# A minibinder against a helical face of a TetR family regulator

The binder covered a largely helical surface of its target, a TetR family transcriptional regulator, where several arginines surround a patch of nonpolar side chains. The starting design, a 68-residue minibinder, met this surface with its second and third helices and the loop between them.

Target sequence: MTVAPPRPTERRTQAERSESMRQKLIEATLDCLVTDGYVGLTIGKVTERAGVSRGAPLHHFSSKSGLMEAAAREVVRRVSAKLVLAYEHSKDAPDPLEAFGLELWKTVFSAQEGILLGELTYASRREPEIHAIVQRLWTRIYITARRSAARYLGDVHPDLPPERVMFLSQWLMRGMAQDLHLGAPPELFEAYLKMWRRSLGGRSDVSSNSPEPGKFP

Starting binder sequence: MTPLEEFKEFLKKNKELASLGSEPAKFYLDPAFRKFRDVIKKVSDDDLDELLETFFDVIDDVFDNIDD

Computed backbone of the complex, before any changes:
């Protein structure tokens, strides 16, 4: 006797159900960080937002610190993907460094990830496990940014190595992101990024010796 | 096969194919970007750092070859 095949949702494996639950908990943790901050986040709020019972799913996330580690790793994953995407999108622009910075502002620093980076960085001041996580997070982000932009930044500014330009740029964006909730119009922040790019100068002064901008050969 | 292993195998095969076809190193970079976007969504937390290092090694290889 042949049994009709079950619907796709009925054929999900235990591993797929467990991963789906894990992703729900991680997403809820990120949402709670955005709305409540690190101090206000509780396991109870996370499970309520995820729509899950407090019992079985939390044995993999038995502490607030464990939830935070998983959340931080997810932030690294999202930011890294967006850095790569921004690099790919900006490589052919007339001013690739400007395009790269503006896209990072739009998709990372002024988005959910900017708030999350701020909350995690602030929490790292008092929590040793969060401190280690945030150090690894920023190390990876800095390596990504420095490696991705080194070819664009060559002789952009005669007094600043490319890595320092990247550090100053990301600190500017993090500072601007901290003030987003205060109501400044979004175009103001983009205007400051363009002014920052212009203050670096040097593009017309050094372009004769630089690789063609916006191309990955 | 893990997502990280999948990525490394993809890079190995595409690097070999590019070498056999005498393609410039840049031909290799666009497929690597595309594969990285797919794999980063699936990679485990334990493998994330190694995935990132592996991908950036590809970028560095391409740029080093271009400077020749």

No binder here was made or assayed; all structures and outcomes were computed.

## The connecting loop and its flanking helices

The first candidate was S44D+L52W. In the binder, loop residue Ser44 had grazed target Arg77, and Leu52 in helix 3 had brushed target Val76, Ser80 and Arg140. The result was predicted to be a far looser binder than the starting design. No reliable bound arrangement emerged. Tryptophan may have been too bulky, though neither substitution was tried alone.

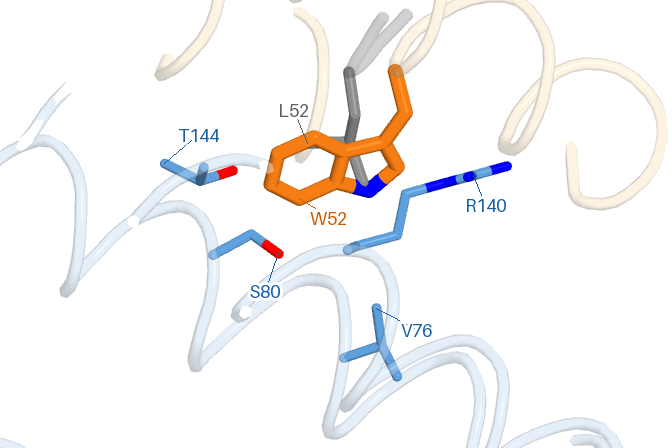
L52W near target Val76, Ser80, Arg140 and Thr144, with the old side chain gray, the new one orange and target residues blue. These views use one predicted model apiece and draw its polar contacts as dashes; only those that persist from model to model count as bonds in the text.

I40F+D45M changed binder Ile40, which lay against target Arg77 and formed a backbone hydrogen bond with it, and Asp45, which made salt bridges to target Arg22 and Arg77 and contacted Arg73. The pair greatly destabilized the modelled complex. The binder's placement became uncertain, plausibly through loss of an acid among arginines, crowding by the ring, or both.

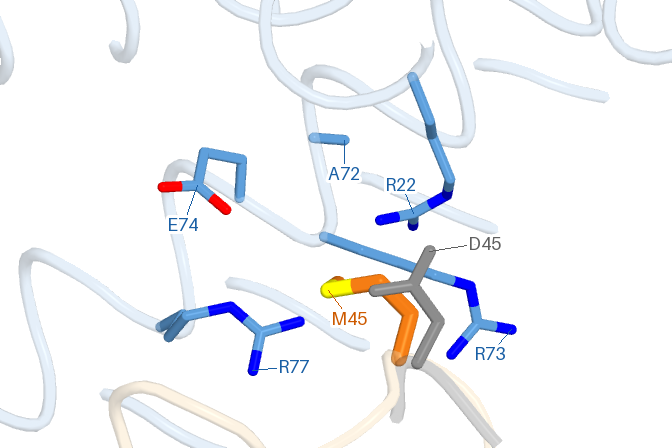
D45M, overlaid on the earlier pose, near target Arg22, Arg73 and Arg77.

L29P+V43I altered binder Leu29 in helix 2, which had no lasting target contact, and Val43 in the loop, whose backbone hydrogen-bonded to target Arg77. Predicted binding deteriorated sharply. There was no dependable complex to inspect, but proline lacks a backbone amide hydrogen and may have disturbed the helix.

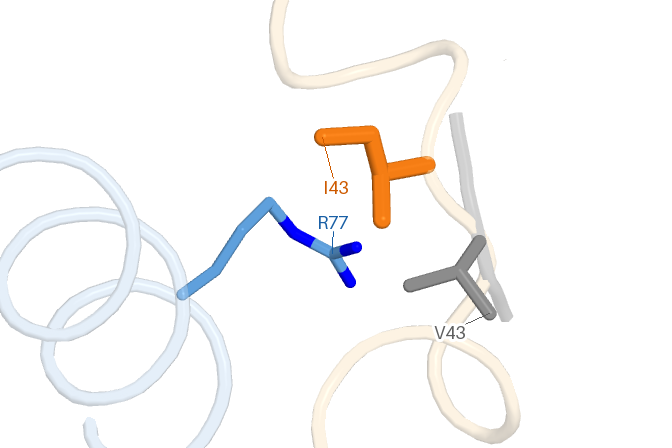
V43I beside target Arg77.

## The end of helix 3 and the middle of helix 2

D67N removed the charge from binder Asp67, which had paired with target Arg151 at the end of helix 3. For predicted binding, it was beneficial, and it was carried forward. Asn67 made no persistent contact, and binder Asp30 lost its bridge to target Lys91. However, binder Leu52 now met target Ser80, and binder Phe56 met target Val84 and Ser148. Releasing the terminal salt bridge may have let the helix settle better.

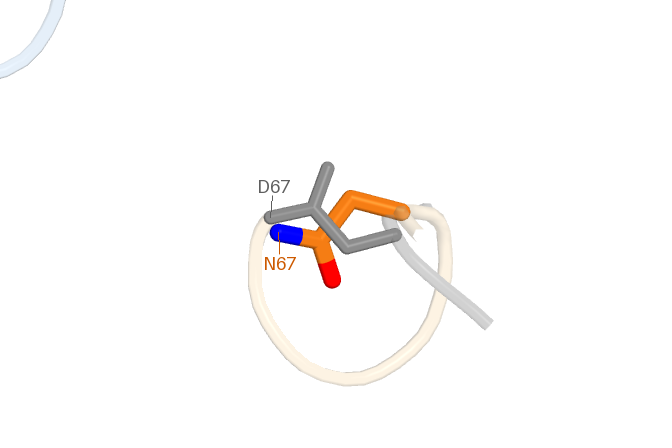
D67N, with the old binder overlaid on the new pose and no target residue near enough to draw.

R37L replaced binder Arg37 in helix 2, which rested on target Leu85 and formed a salt bridge with Glu88. In predicted binding, this variant underperformed the best design so far. Leu37 touched target Ala81, Val84 and Leu85, but that apparently did not repay the lost charge pair and the packing lost along helix 3.

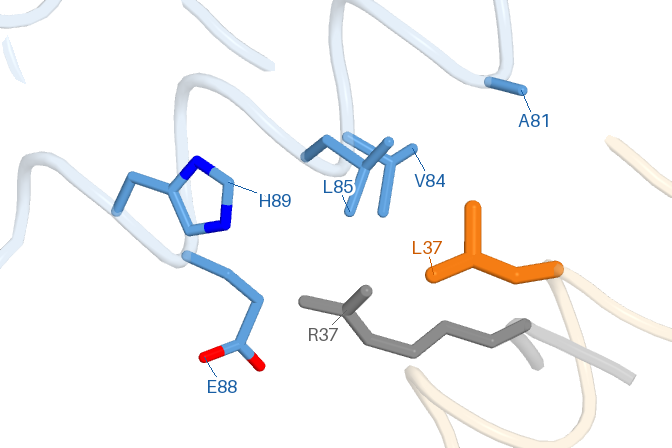
R37L among target Ala81, Val84, Leu85 and Glu88.

R34K+I59V changed binder Arg34 in helix 2, which had no regular partner, and Ile59 in helix 3, which leaned on target Tyr87. Carrying both, the binder formed a stronger predicted interaction and became the best design so far. Lys34 skimmed target Glu88, while Val59 and binder Phe33 both reached target Ala149. The smaller valine may have allowed a closer fit, although its share could not be separated from the lysine's.

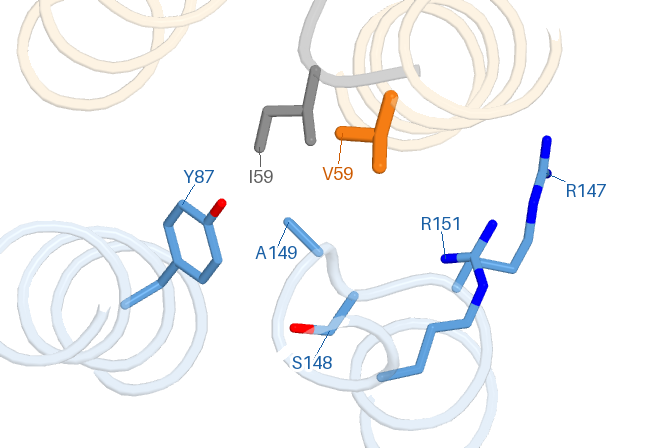
I59V near target Tyr87, Ser148 and Ala149.

## Helices 2 and 3 across the central patch

F56Q put a polar amide in place of binder Phe56, whose ring lay across target Ile143, Thr144 and Arg147. The result was a looser predicted binder than the best design so far. Gln56 only brushed those residues, and binder Asp57 lost its bridge to target Arg147, suggesting that this site favored a broad nonpolar face.

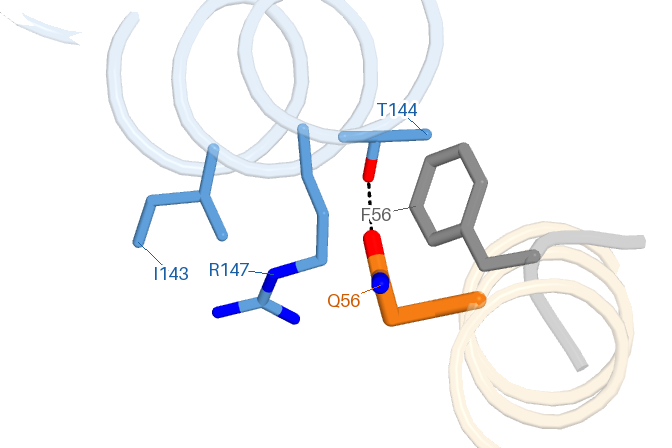
F56Q opposite target Ile143, Thr144 and Arg147.

I40M+E53D altered binder Ile40, beside target Arg77, and Glu53, which paired with target Arg147. Together they strongly destabilized the computed complex. Met40 kept the isoleucine's contacts, but Asp53 paired with target Arg140 instead, and the binder shifted, losing helix 2 contacts with target Ser80, Val84 and Ala149. Either the shorter acid or the unbranched methionine could have prompted the move.

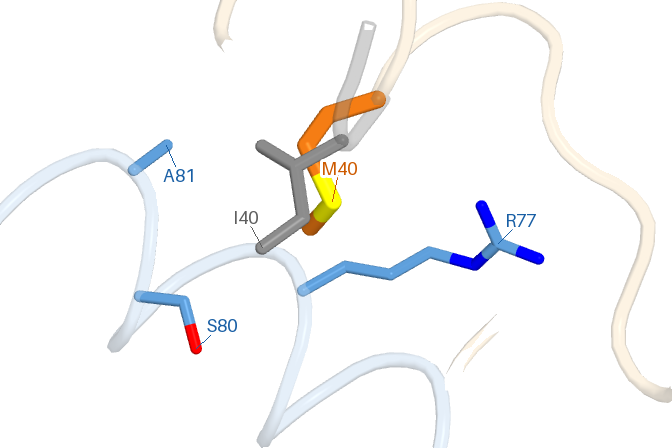
I40M near target Arg77, Ser80 and Ala81.

R37L+D60P replaced binder Arg37, then contacting target Val84, Leu85 and Glu88, and Asp60, which bridged to target Arg147 and Arg151. Modelled binding deteriorated. Leu37 again found the nonpolar patch, Pro60 scarcely reached target Arg147, and the binder moved. Lost salt bridges and a proline within helix 3 were both plausible causes.

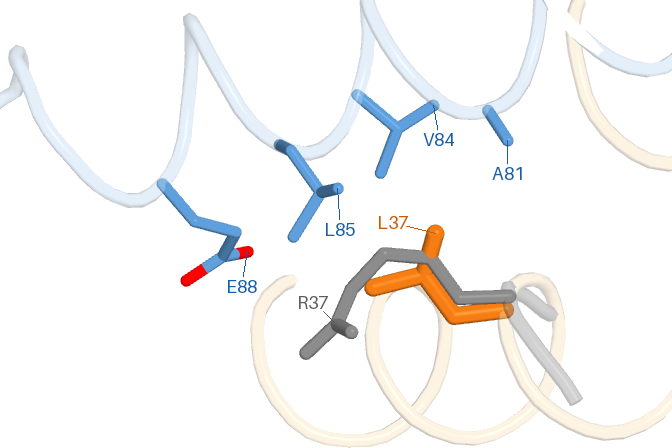
R37L facing target Ala81, Val84, Leu85 and Glu88.

R37W+L52T changed the same binder arginine along with Leu52, which lightly touched target Val76, Ser80 and Thr144. For predicted binding, the pair was severely detrimental. No trustworthy docking was found, so any reason was tentative: tryptophan cannot form the salt bridge to target Glu88, and threonine suits a helix less well than leucine.

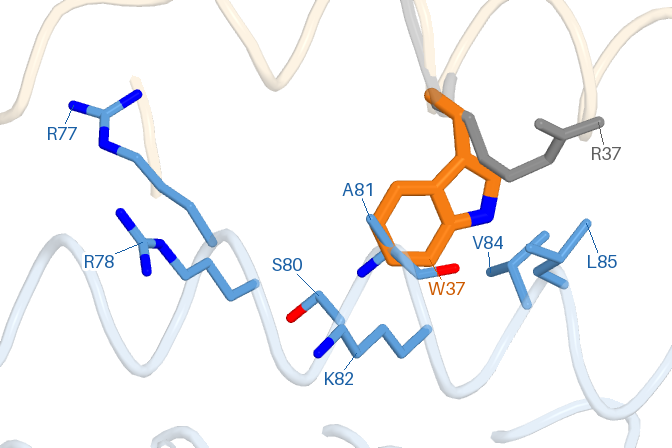
R37W, overlaid on the earlier pose, near target Ala81, Val84 and Leu85.

A18G+F33I altered binder Ala18 in helix 1, without a stable target contact, and Phe33 in helix 2, which spanned target Val84, Tyr87, Glu88 and Ala149. The variant's computed binding fell far short of the best design so far. Gly18 remained unengaged, and Ile33 held only target Val84 and Tyr87. Isoleucine may have lacked the reach, while glycine may have loosened helix 1.

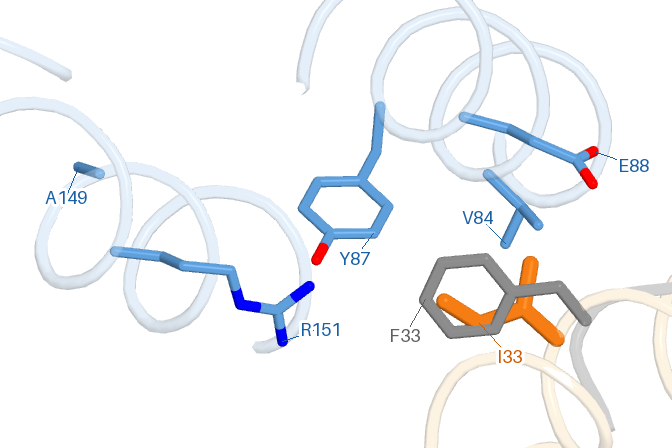
F33I among target Val84, Tyr87, Glu88 and Ala149.

D49Y+F56P replaced binder Asp49, the partner of target Arg140, and Phe56, which covered target Ile143, Thr144 and Arg147. With these substitutions, the binder was expected to interact far more weakly. It could not be placed with any certainty. Losing both the acid and the ring, with proline entering mid-helix, probably undermined this side of the interface.

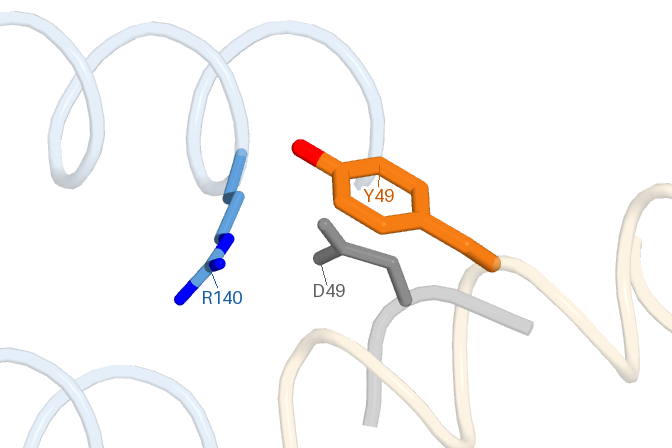
D49Y, overlaid on the earlier pose, beside target Arg140.

V43A+F63L shortened binder Val43, backbone-bonded to target Arg77, and Phe63, which rested on target Ala149 and Tyr152. This gave a much looser predicted binder. Ala43 retained the hydrogen bond, Leu63 lay against target Arg151 instead, and helix 2 lost packing. The ring may have helped seat the binder, though the valine could also have mattered.

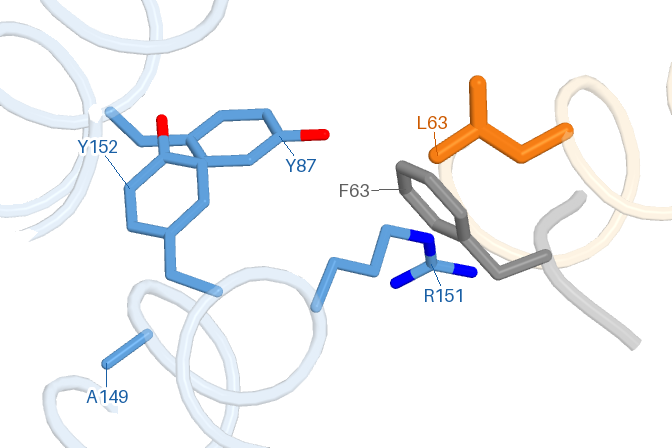
F63L near target Ala149, Arg151 and Tyr152.

I40L moved only the branch point of binder Ile40, which sat against target Arg77. It heavily destabilized the predicted complex. Leu40 kept that contact and the backbone hydrogen bond and even reached target Ala81, yet binder Phe33, Phe36 and Arg37 lost target Ala149, Ser80 and Val84, respectively. The Met40 candidate had shown the same losses, suggesting that isoleucine's shape helped position helix 2.

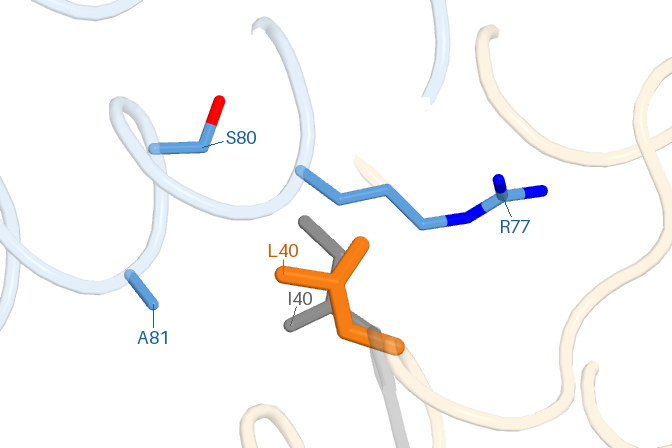
I40L beside target Arg77, Ser80 and Ala81.

## The packing face and positions outside it

K12E+F33M reversed the charge of binder Lys12, which had no sustained target contact, and replaced Phe33, on target Val84, Tyr87, Glu88 and Ala149. Predicted binding improved, and both substitutions were kept. Glu12 stayed unengaged, while Met33 retained all of those partners except Ala149. The contacts did not explain the gain. Flexible methionine might have fitted more comfortably, or added negative charge might have suited the arginine-rich surface.

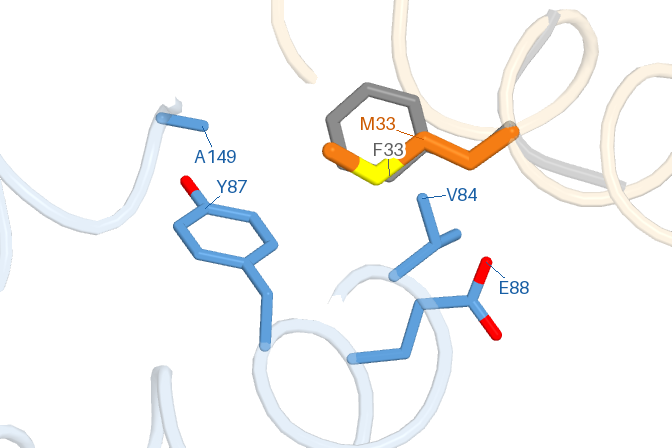
F33M among target Val84, Tyr87, Glu88 and Ala149.

K41F+F56Q changed binder Lys41, which grazed target Arg77 from helix 2, and Phe56, still on target Ile143, Thr144 and Arg147. For modelled binding, the pair was roughly neutral, and it was not adopted. Phe41 lay against target Arg77, Arg78 and Ala81, while Gln56 held only target Ile143. Since F56Q alone had hurt an earlier design, the new ring may have offset the loss of the old one.

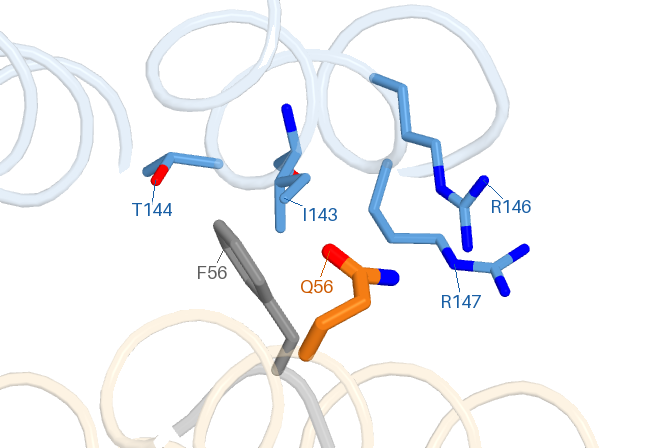
F56Q near target Ile143, Thr144, Arg146 and Arg147.

F56Q+V58A removed the same ring and trimmed binder Val58, which had no consistent target partner. The variant's predicted binding underperformed the best design so far. Gln56 touched target Ile143 and Arg147 but missed Thr144, and Ala58 gained nothing. As in the preceding candidate, binder Leu48 lost packing and Glu53 lost its salt bridge, this time apparently without enough compensation.

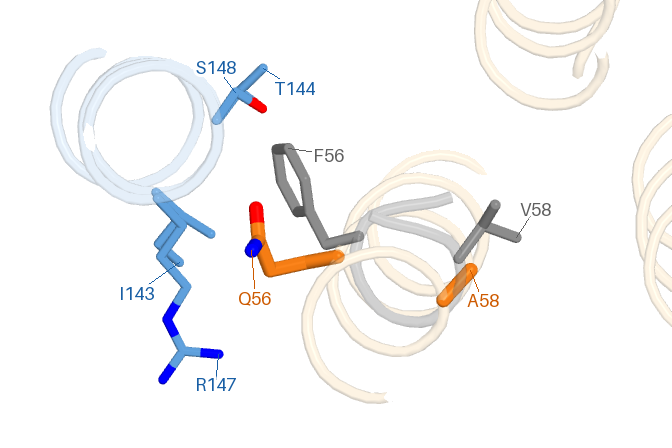
F56Q+V58A with target Ile143, Thr144, Arg147 and Ser148.

L20M+D68S altered binder Leu20 in helix 1 and the terminal Asp68, neither in steady contact with the target. Carrying them, the binder formed a predicted interaction that about matched the best design so far. The new side chains were equally unengaged, which probably explained the result, and neither was retained.

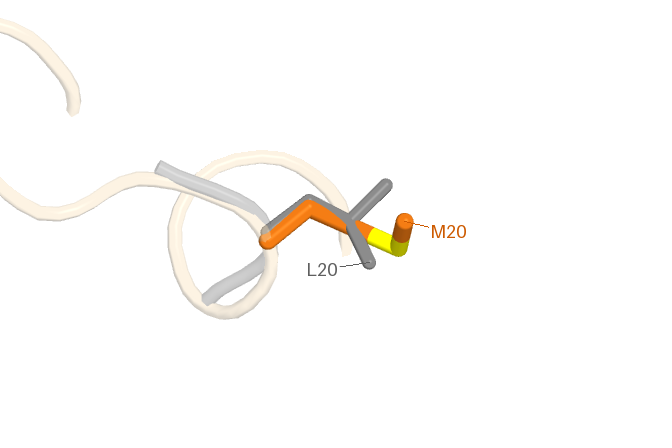
L20M, with no target residue near enough to draw.

## The whole interface

The best design overall carried K12E+F33M+R34K+I59V+D67N. Its interface was modelled with confidence, and it was predicted to bind far better than the starting design.

Final binder sequence: MTPLEEFKEFLEKNKELASLGSEPAKFYLDPAMKKFRDVIKKVSDDDLDELLETFFDVVDDVFDNIND

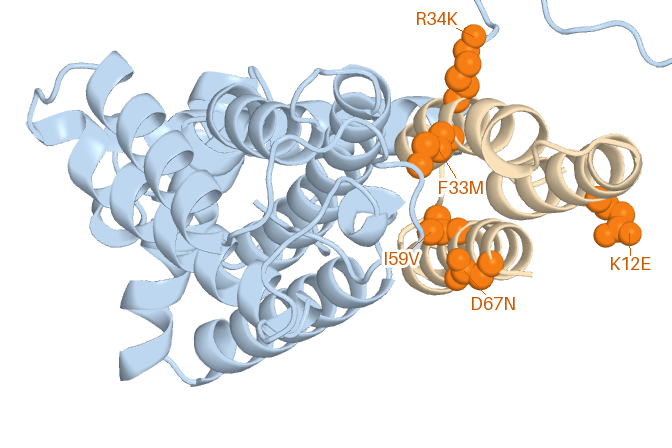
The final complex, with the target pale blue, the binder pale orange and side chains that differ from the start as orange spheres.

The predictions favored a nonpolar center bordered by complementary charges. Binder Asp45 faced target Arg22 and Arg77, Asp49 faced target Arg140, and Glu53, Asp57 and Asp60 gathered around target Arg147, with Asp60 also reaching Arg151. Binder Asp30 paired with target Lys91, and position 37 did best as arginine opposite target Glu88. Not every salt bridge helped, since neutral asparagine was preferred at binder position 67.

For packing, the predictions favored a binder with isoleucine at 40, phenylalanine at 56 and, on the evidence of paired substitutions, methionine or phenylalanine at 33, valine at 59 and phenylalanine at 63. The backbone at binder positions 40 and 43 held target Arg77. The computed results argued against leucine at 37 or 40 and an uncompensated glutamine at 56. Less directly, they also argued against helical prolines, tryptophan at 37 or 52, and removal of the acids at 45, 49 and 60.